# A Nanobody Against a Flavobacterium Host Attachment Protein

The target, a host attachment protein from Flavobacterium: MKNWKKQTGVWIDSSEAVIITLFDGGENVTEIKSGIYYDDEIDKGASSRYGQEAHHYKYGKQNNNQLDHFLDNVISQVKESDELFIFGPAETKTKLHQKIYDEHLIDYRKLKSVQATNKMTPSEILANVKEFYKN

The starting binder, a nanobody of 120 residues: QVQLQESGGGLVQPGGSLRLSCTASESLSSLNYVGWYRQISGKERELVARIFIELGHPDYSDSVKGRFTITRDNTKNTVYLQMNSLKRGDTAVYYCNALPQNAPPGSQIWGQGTQVTVSS

Here is the predicted structure of the unmutated complex.
Amino acid sequence: MKNWKKQTGVWIDSSEAVIITLFDGGENVTEIKSGIYYDDEIDKGASSRYGQEAHHYKYGKQNNNQLDHFLDNVISQVKESDELFIFGPAETKTKLHQKIYDEHLIDYRKLKSVQATNKMTPSEILANVKEFYKN
Amino acid sequence: QVQLQESGGGLVQPGGSLRLSCTASESLSSLNYVGWYRQISGKERELVARIFIELGHPDYSDSVKGRFTITRDNTKNTVYLQMNSLKRGDTAVYYCNALPQNAPPGSQIWGQGTQVTVSS
């Protein structure tokens, strides 16, 4: 009988996580937005001069709480995975790694690798996860 | 290609201690983790301990927690496994193991193994 191992990869940056779980014959893709906006993104996205000050004030306190909730949400999505691979741009993947370790939120032995990568498209993320778990 | 050089195995009495060393041919910063597996006769190779190089986070199997300690010395490109309170069940061939940064699991690097024998 084949062993149906759930192999999960998480690409993560400050704006989103893309979670891919491989199983025999398929994959599941989940995207989670952090809800965190940077000043540059708000200026370009809002296009409103009156709205910019309120958005700027919001970032200070809400970003810390939002990051923590974002990381908790990502962790909740991978708790049932058998193997875990984390990758992405510098700080957010490292913060996820640290949180998993410090708070004992999943069996740390499931964590197979934590790698720094550049920003990726969803199709590149899927390919990277498949390549990571390829024998 | 990174190469791993092991030392420190041997014969020890129950309750005794050994320290295994694993020196990498390149900076440890080129590696995701370094660790130790062991193969007890008649069983599959199993993880004993590993350390993720970036944050220095150790990971231990349940059977060795509290008795074994993995540490690193980045200046010597060396990872150590301090093995205390050794039991007869710890008798095995111990293999140093590493994963290069940004490599898939199939690219793991293995040492040649060193015998640890716990016997009175």

The nanobody meets the target through its three variable loops. CDR2 lies against a target helix bearing Thr94, His97, Gln98 and Tyr101, and against the following loop, which holds Tyr108, Arg109 and Leu111. CDR1 reaches a target strand at Ser113 and Val114. CDR3 meets the same strand at Gln115 and a helix at Phe132.

Residues are numbered sequentially along each chain, without an antibody numbering scheme. Every structure and binding outcome here comes from computation rather than experiment.

## CDR3 beside the target's Phe132

The first step changes the binder's proline 105 to lysine, and the result is expected to be a far stronger binder. Proline simply rests against the target's Phe132. Lysine keeps that contact, reaches Tyr133 and forms a salt bridge with Glu83, while its backbone hydrogen bonds to that of Phe132. It offers both a positive charge and a backbone NH, which proline lacks, and these gains apparently outweigh the nearby like charge of the target's Lys5. The substitution is kept.

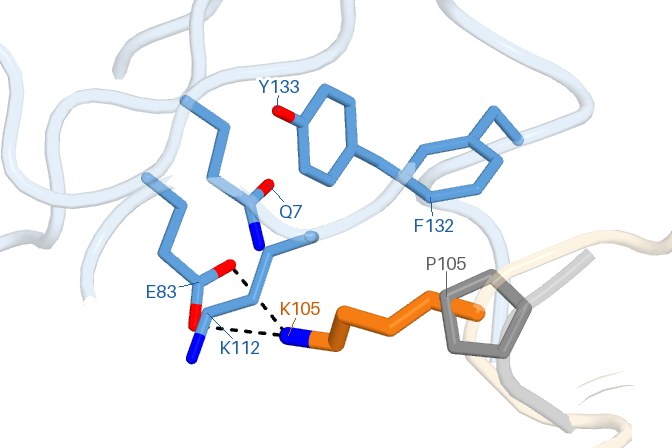
Proline 105 to lysine, with the old side chain in gray, the new one in orange and the target's Glu83, Phe132 and Tyr133 among the residues in blue. Only one of the repeated predictions is pictured each time, with dashes for its possible hydrogen bonds; the discussion ignores those that don't recur across predictions.

Changing the binder's leucine 99 to phenylalanine gives a design that ranks worse than the best design so far. Leucine only grazes the target's Lys112, Ser113 and Phe132, whereas the ring presses against Ser113 and Phe132. Contacts shift elsewhere too, with the binder's Phe52 leaving the target's Tyr108, so the added bulk may disturb how the nanobody sits. Leu99 stays.

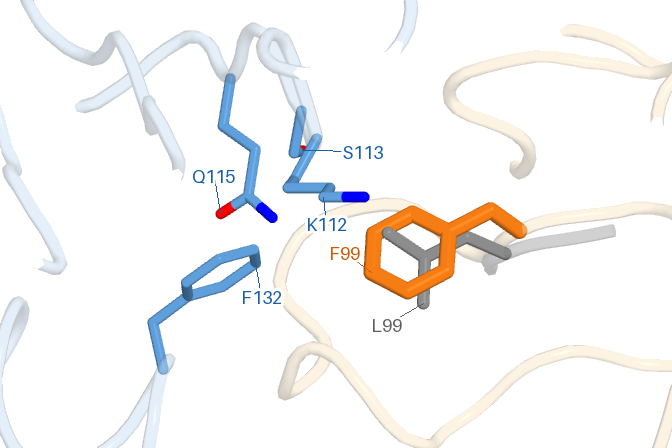
Leucine 99 to phenylalanine, beside the target's Lys112, Ser113, Gln115 and Phe132.

## CDR2 between helix and loop

With the binder's phenylalanine 52 changed to glycine, the design ranks far worse. The ring had lain against the target's His97, Tyr108 and Leu111, bridging helix and loop. The variant cannot be placed reliably on the target, so its contacts are unknown. Glycine probably leaves a hydrophobic gap and may also loosen CDR2. Phe52 is retained.

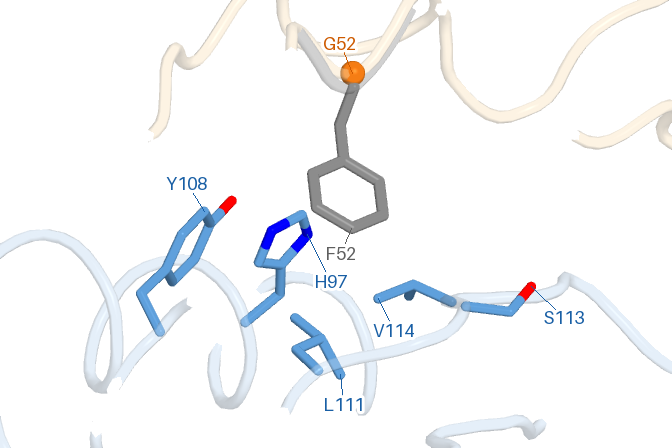
Phenylalanine 52 to glycine, overlaid on the earlier design's pose, with the target's His97, Tyr108 and Leu111.

## CDR3 at the target's Gln115

The next step, alanine 103 to asparagine in the binder, is expected to give a far weaker binder. Alanine's backbone forms a hydrogen bond with the target's Gln115. No dependable arrangement of the complex emerges for asparagine, so contacts cannot explain the loss. The substitution is dropped.

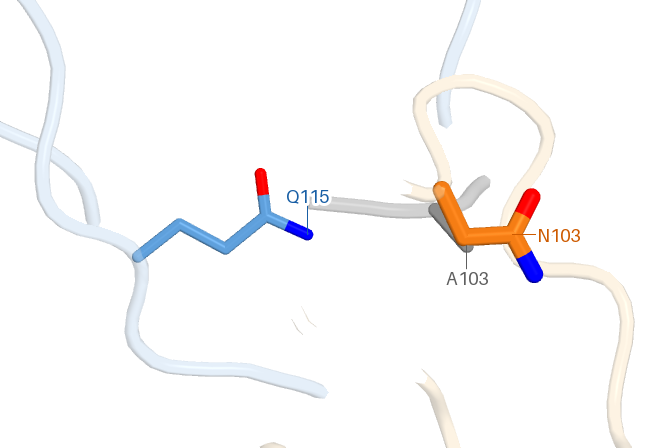
Alanine 103 to asparagine, next to the target's Gln115.

Changing alanine 103 to tryptophan also ranks far worse and is discarded. The large ring touches the target's Phe85, Gln115, Asn128 and Phe132, but the backbone hydrogen bond disappears. Among other losses, the binder's Pro104 parts from the target's Phe132. The new contact surface seems to come at the expense of the loop's original fit.

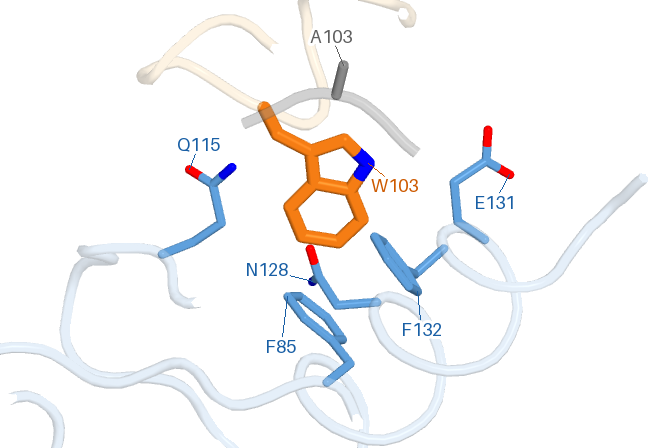
Alanine 103 to tryptophan, among the target's Phe85, Gln115, Asn128 and Phe132.

Alanine 103 to threonine leaves the ranking about the same. Like alanine, threonine hydrogen bonds through its backbone to the target's Gln115. This suggests that a modest side chain is acceptable as long as the main chain can still make that bond. The best design so far keeps alanine.

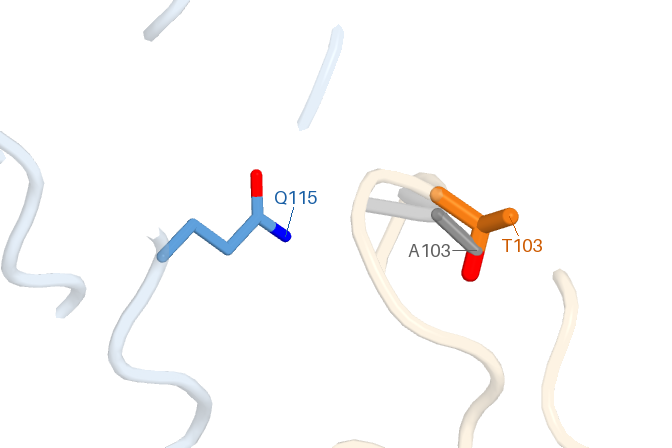
Alanine 103 to threonine, with the target's Gln115.

## CDR2 along the target loop

When the binder's arginine 50 is changed to glutamine, the design is expected to be a weaker binder. Arginine hydrogen bonds to the target's backbone at Tyr108 and Leu111, while glutamine makes only glancing contact with that loop. Although glutamine can donate hydrogen bonds, it is probably too short to do so here. Arg50 remains.

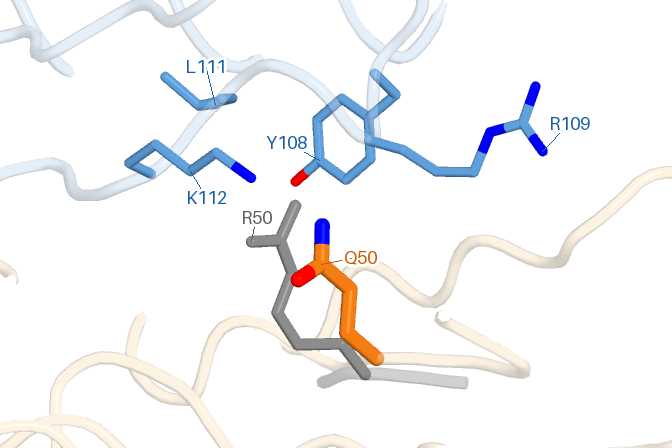
Arginine 50 to glutamine, facing the target's Tyr108, Arg109, Leu111 and Lys112.

## The flanks of CDR3

Changing the binder's lysine 105 to arginine ranks worse. The salt bridge to the target's Glu83 survives, as do the backbone hydrogen bond and contact with Phe132, but the close packing against Glu83 and Tyr133 is lost. Charge alone thus seems insufficient: lysine's slender chain may fit where arginine's broad, flat end does not. Lysine is retained.

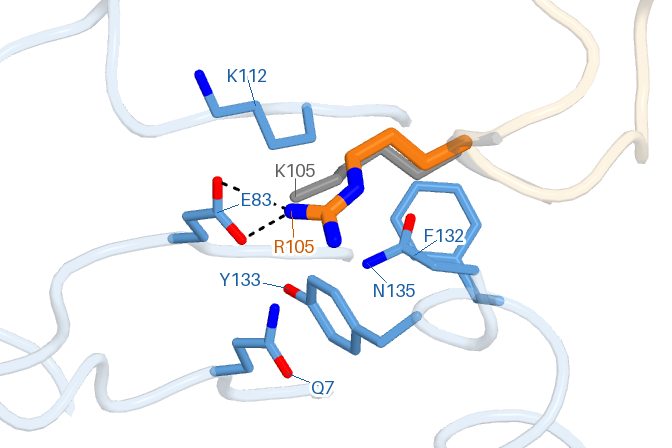
Lysine 105 to arginine, near the target's Glu83, Phe132 and Tyr133.

At the neighboring binder position, glycine 106 to threonine is expected to give a weaker binder. Glycine lightly brushes the target's Phe132, while threonine lies against Asn135. The contacts do not explain the decline, though the loop may need glycine's backbone freedom. Gly106 stays.

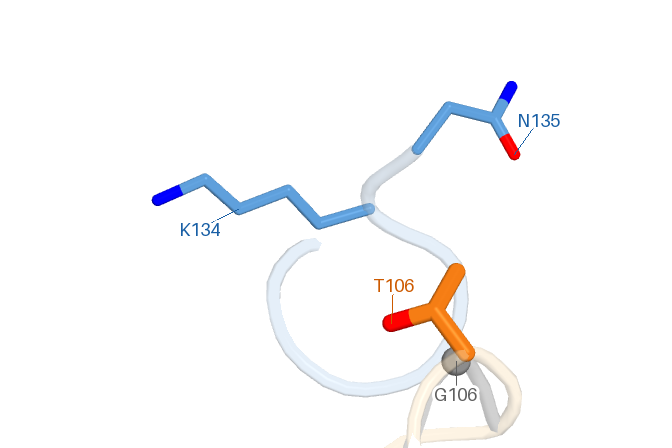
Glycine 106 to threonine, beside the target's Lys134 and Asn135.

The binder's leucine 99 to lysine ranks far worse and is set aside. Like leucine, lysine makes only marginal contact with the target's Lys112 and Phe132, but the binder's Asn32 now loses its hydrogen bond to the target's Ser113. A positive charge with no partner, placed near Lys112, may be unfavorable and may unsettle the adjacent CDR1.

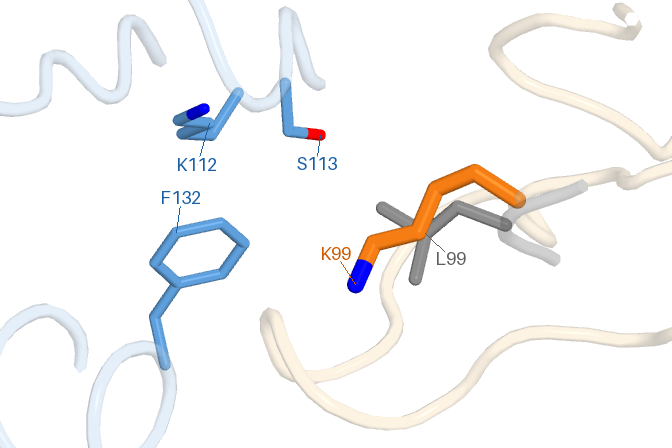
Leucine 99 to lysine, with the target's Lys112, Ser113 and Phe132.

Leucine 99 to serine makes no appreciable difference to the ranking. Serine has no lasting contact with the target, and contacts elsewhere are both gained and lost. Leucine therefore appears to contribute little directly, and the penalties for phenylalanine and lysine more likely arise from what they introduce. The best design so far still carries Leu99.

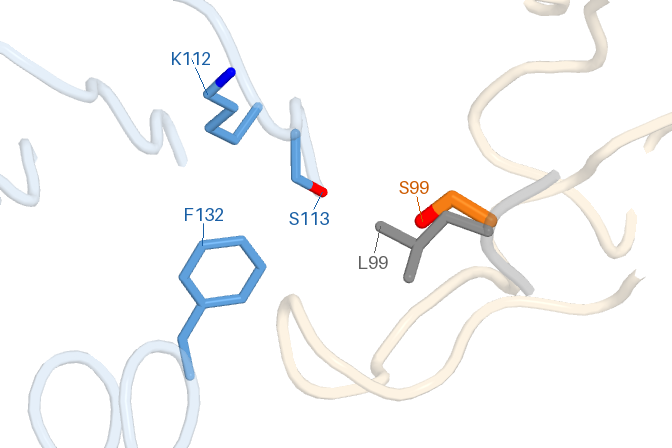
Leucine 99 to serine, near the target's Lys112, Ser113 and Phe132.

## CDR1 near the target's Lys112

The next step changes the binder's tyrosine 33 to asparagine, and the design ranks better. Tyrosine hardly engages the target's Lys112, whereas asparagine forms a hydrogen bond with its backbone. The compact amide probably places a polar group at a distance that the long aromatic side chain cannot match. Asn33 is carried forward with Lys105.

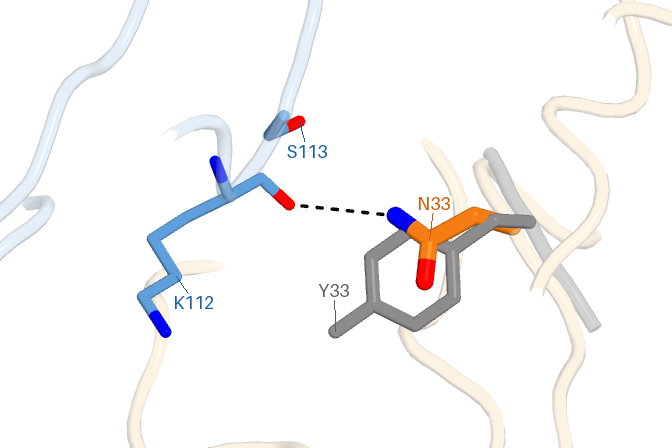
Tyrosine 33 to asparagine, beside the target's Lys112 and Ser113.

## CDR2 on the target helix

Changing the binder's histidine 57 to leucine is expected to make a stronger binder. Histidine hydrogen bonds to the target's Gln98 and leans on Gln98 and Tyr101. Leucine gives up the bond but extends the contact to His97. A nonpolar side chain fitted against this helix face may be worth more than a hydrogen bond for which water can compete. Leu57 joins the best design so far.

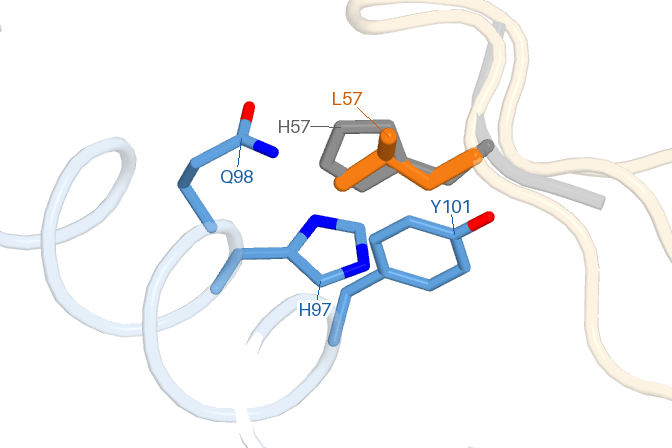
Histidine 57 to leucine, against the target's His97, Gln98 and Tyr101.

## CDR3 and CDR1 around the target strand

With the binder's proline 104 changed to serine, the ranking is essentially unchanged. Either residue sits against the target's Phe132, so the proline ring seems unnecessary for this contact. The design continues with Pro104.

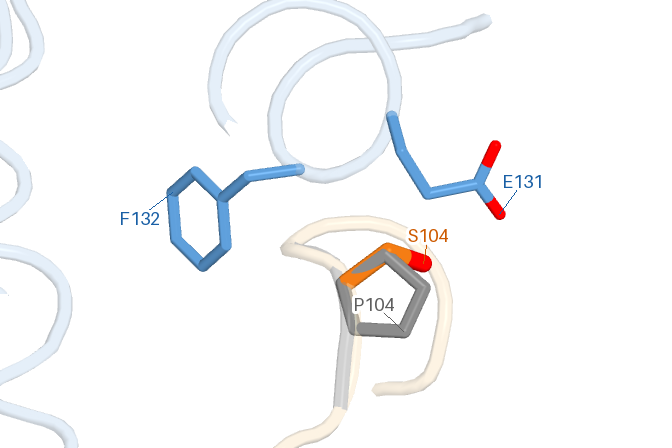
Proline 104 to serine, near the target's Glu131 and Phe132.

The binder's alanine 103 to proline ranks far worse. The backbone hydrogen bond to the target's Gln115 gives way to a faint touch, and the binder's Pro104 and Lys105 lose their close packing with the target's Phe132 and Glu83, respectively. Proline lacks a backbone NH and restricts the main chain, and either property could break the bond. As with tryptophan, its loss accompanies a large decline. Ala103 is kept.

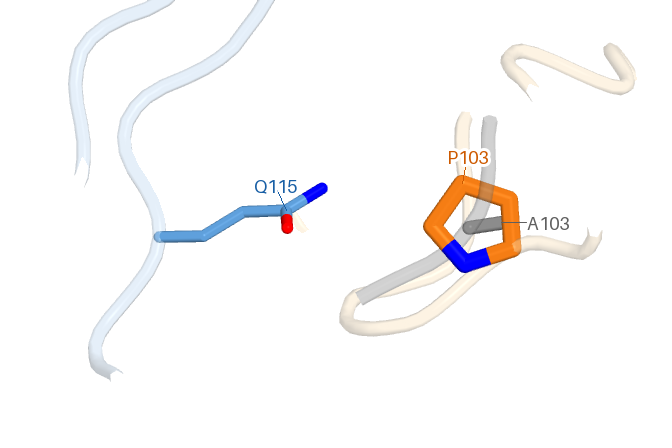
Alanine 103 to proline, beside the target's Gln115.

In CDR1, asparagine 32 to threonine is expected to yield a weaker binder. Threonine preserves the hydrogen bond to the target's Ser113, but loses the snug contact with that residue and the bond to the Val114 backbone. Its short hydroxyl side chain apparently cannot span the strand positions that the amide does. Asn32 remains.

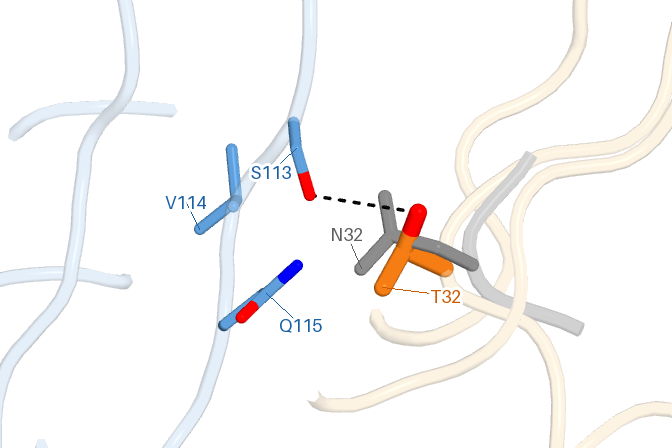
Asparagine 32 to threonine, along the target's Ser113, Val114 and Gln115.

Changing the binder's asparagine 102 to glycine leaves the design ranked about level. In the best design so far, asparagine only skims the target's Gln115 and Ala116, and glycine likewise skims Gln115. The side chain seems to add little, and the substitution is not adopted.

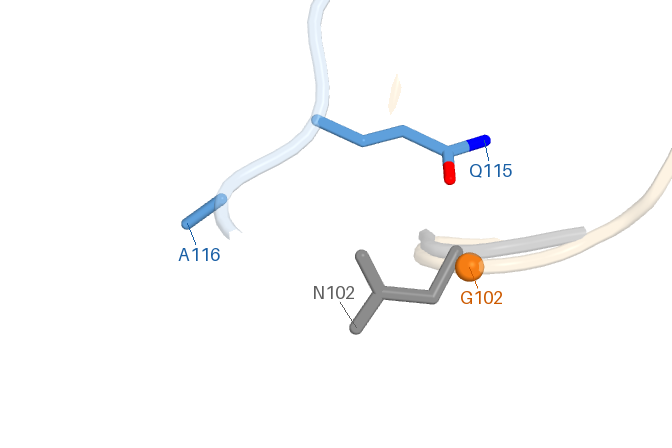
Asparagine 102 to glycine, with the target's Gln115 and Ala116.

## CDR2 and the framework at the target's Tyr108

The binder's arginine 50 to serine ranks worse. The hydrogen bonds to the target's backbone at Tyr108 and Leu111 vanish, and serine finds no stable partner. The binder's Phe52 gains contacts, but its framework residues Leu47 and Ser61 leave the target's Tyr108. Together with the glutamine result, this suggests that arginine's reach is worth its proximity to the target's positively charged Lys112. Arg50 stays.

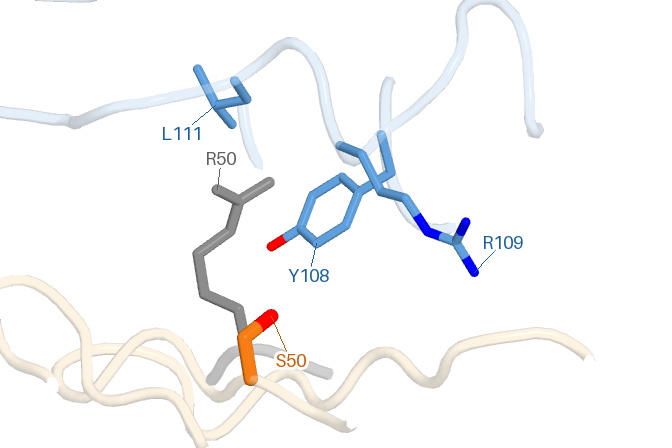
Arginine 50 to serine, facing the target's Tyr108, Arg109 and Leu111.

## The whole interface

The best design overall combines tyrosine 33 to asparagine, histidine 57 to leucine and proline 105 to lysine. It is expected to be a far stronger binder than the starting nanobody, and its interface is predicted with confidence.

Its sequence: QVQLQESGGGLVQPGGSLRLSCTASESLSSLNNVGWYRQISGKERELVARIFIELGLPDYSDSVKGRFTITRDNTKNTVYLQMNSLKRGDTAVYYCNALPQNAPKGSQIWGQGTQVTVSS

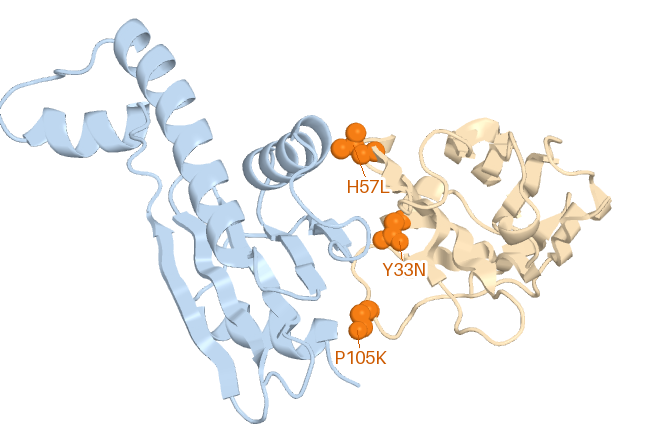
The final complex, with the target in pale blue, the binder in pale orange and the side chains that differ from the start as orange spheres.

The predictions favor a binder that hydrogen bonds to this target's backbone. Arg50 supplies a long donor for the target's Tyr108 and Leu111, while the amides of Asn32 and Asn33 suit its Val114 and Lys112. They also favor hydrophobic side chains in CDR2, with Phe52 against the target's His97 and Leu111, and Leu57 along its His97, Gln98 and Tyr101. In CDR3, they favor alanine or threonine at 103, preserving the backbone bond to the target's Gln115, and lysine at 105, pairing with its Glu83 and bonding to the backbone of its Phe132.

The binder's positions 99 and 104 tolerate serine, and 102 tolerates glycine. The predictions disfavor shortening Arg50, removing the Phe52 ring, or using threonine at 32 or 106. They likewise weigh against phenylalanine or lysine at 99, arginine in place of Lys105, and asparagine, tryptophan or proline at 103. On this surface, added contact appears to be a poor trade for a lost backbone hydrogen bond.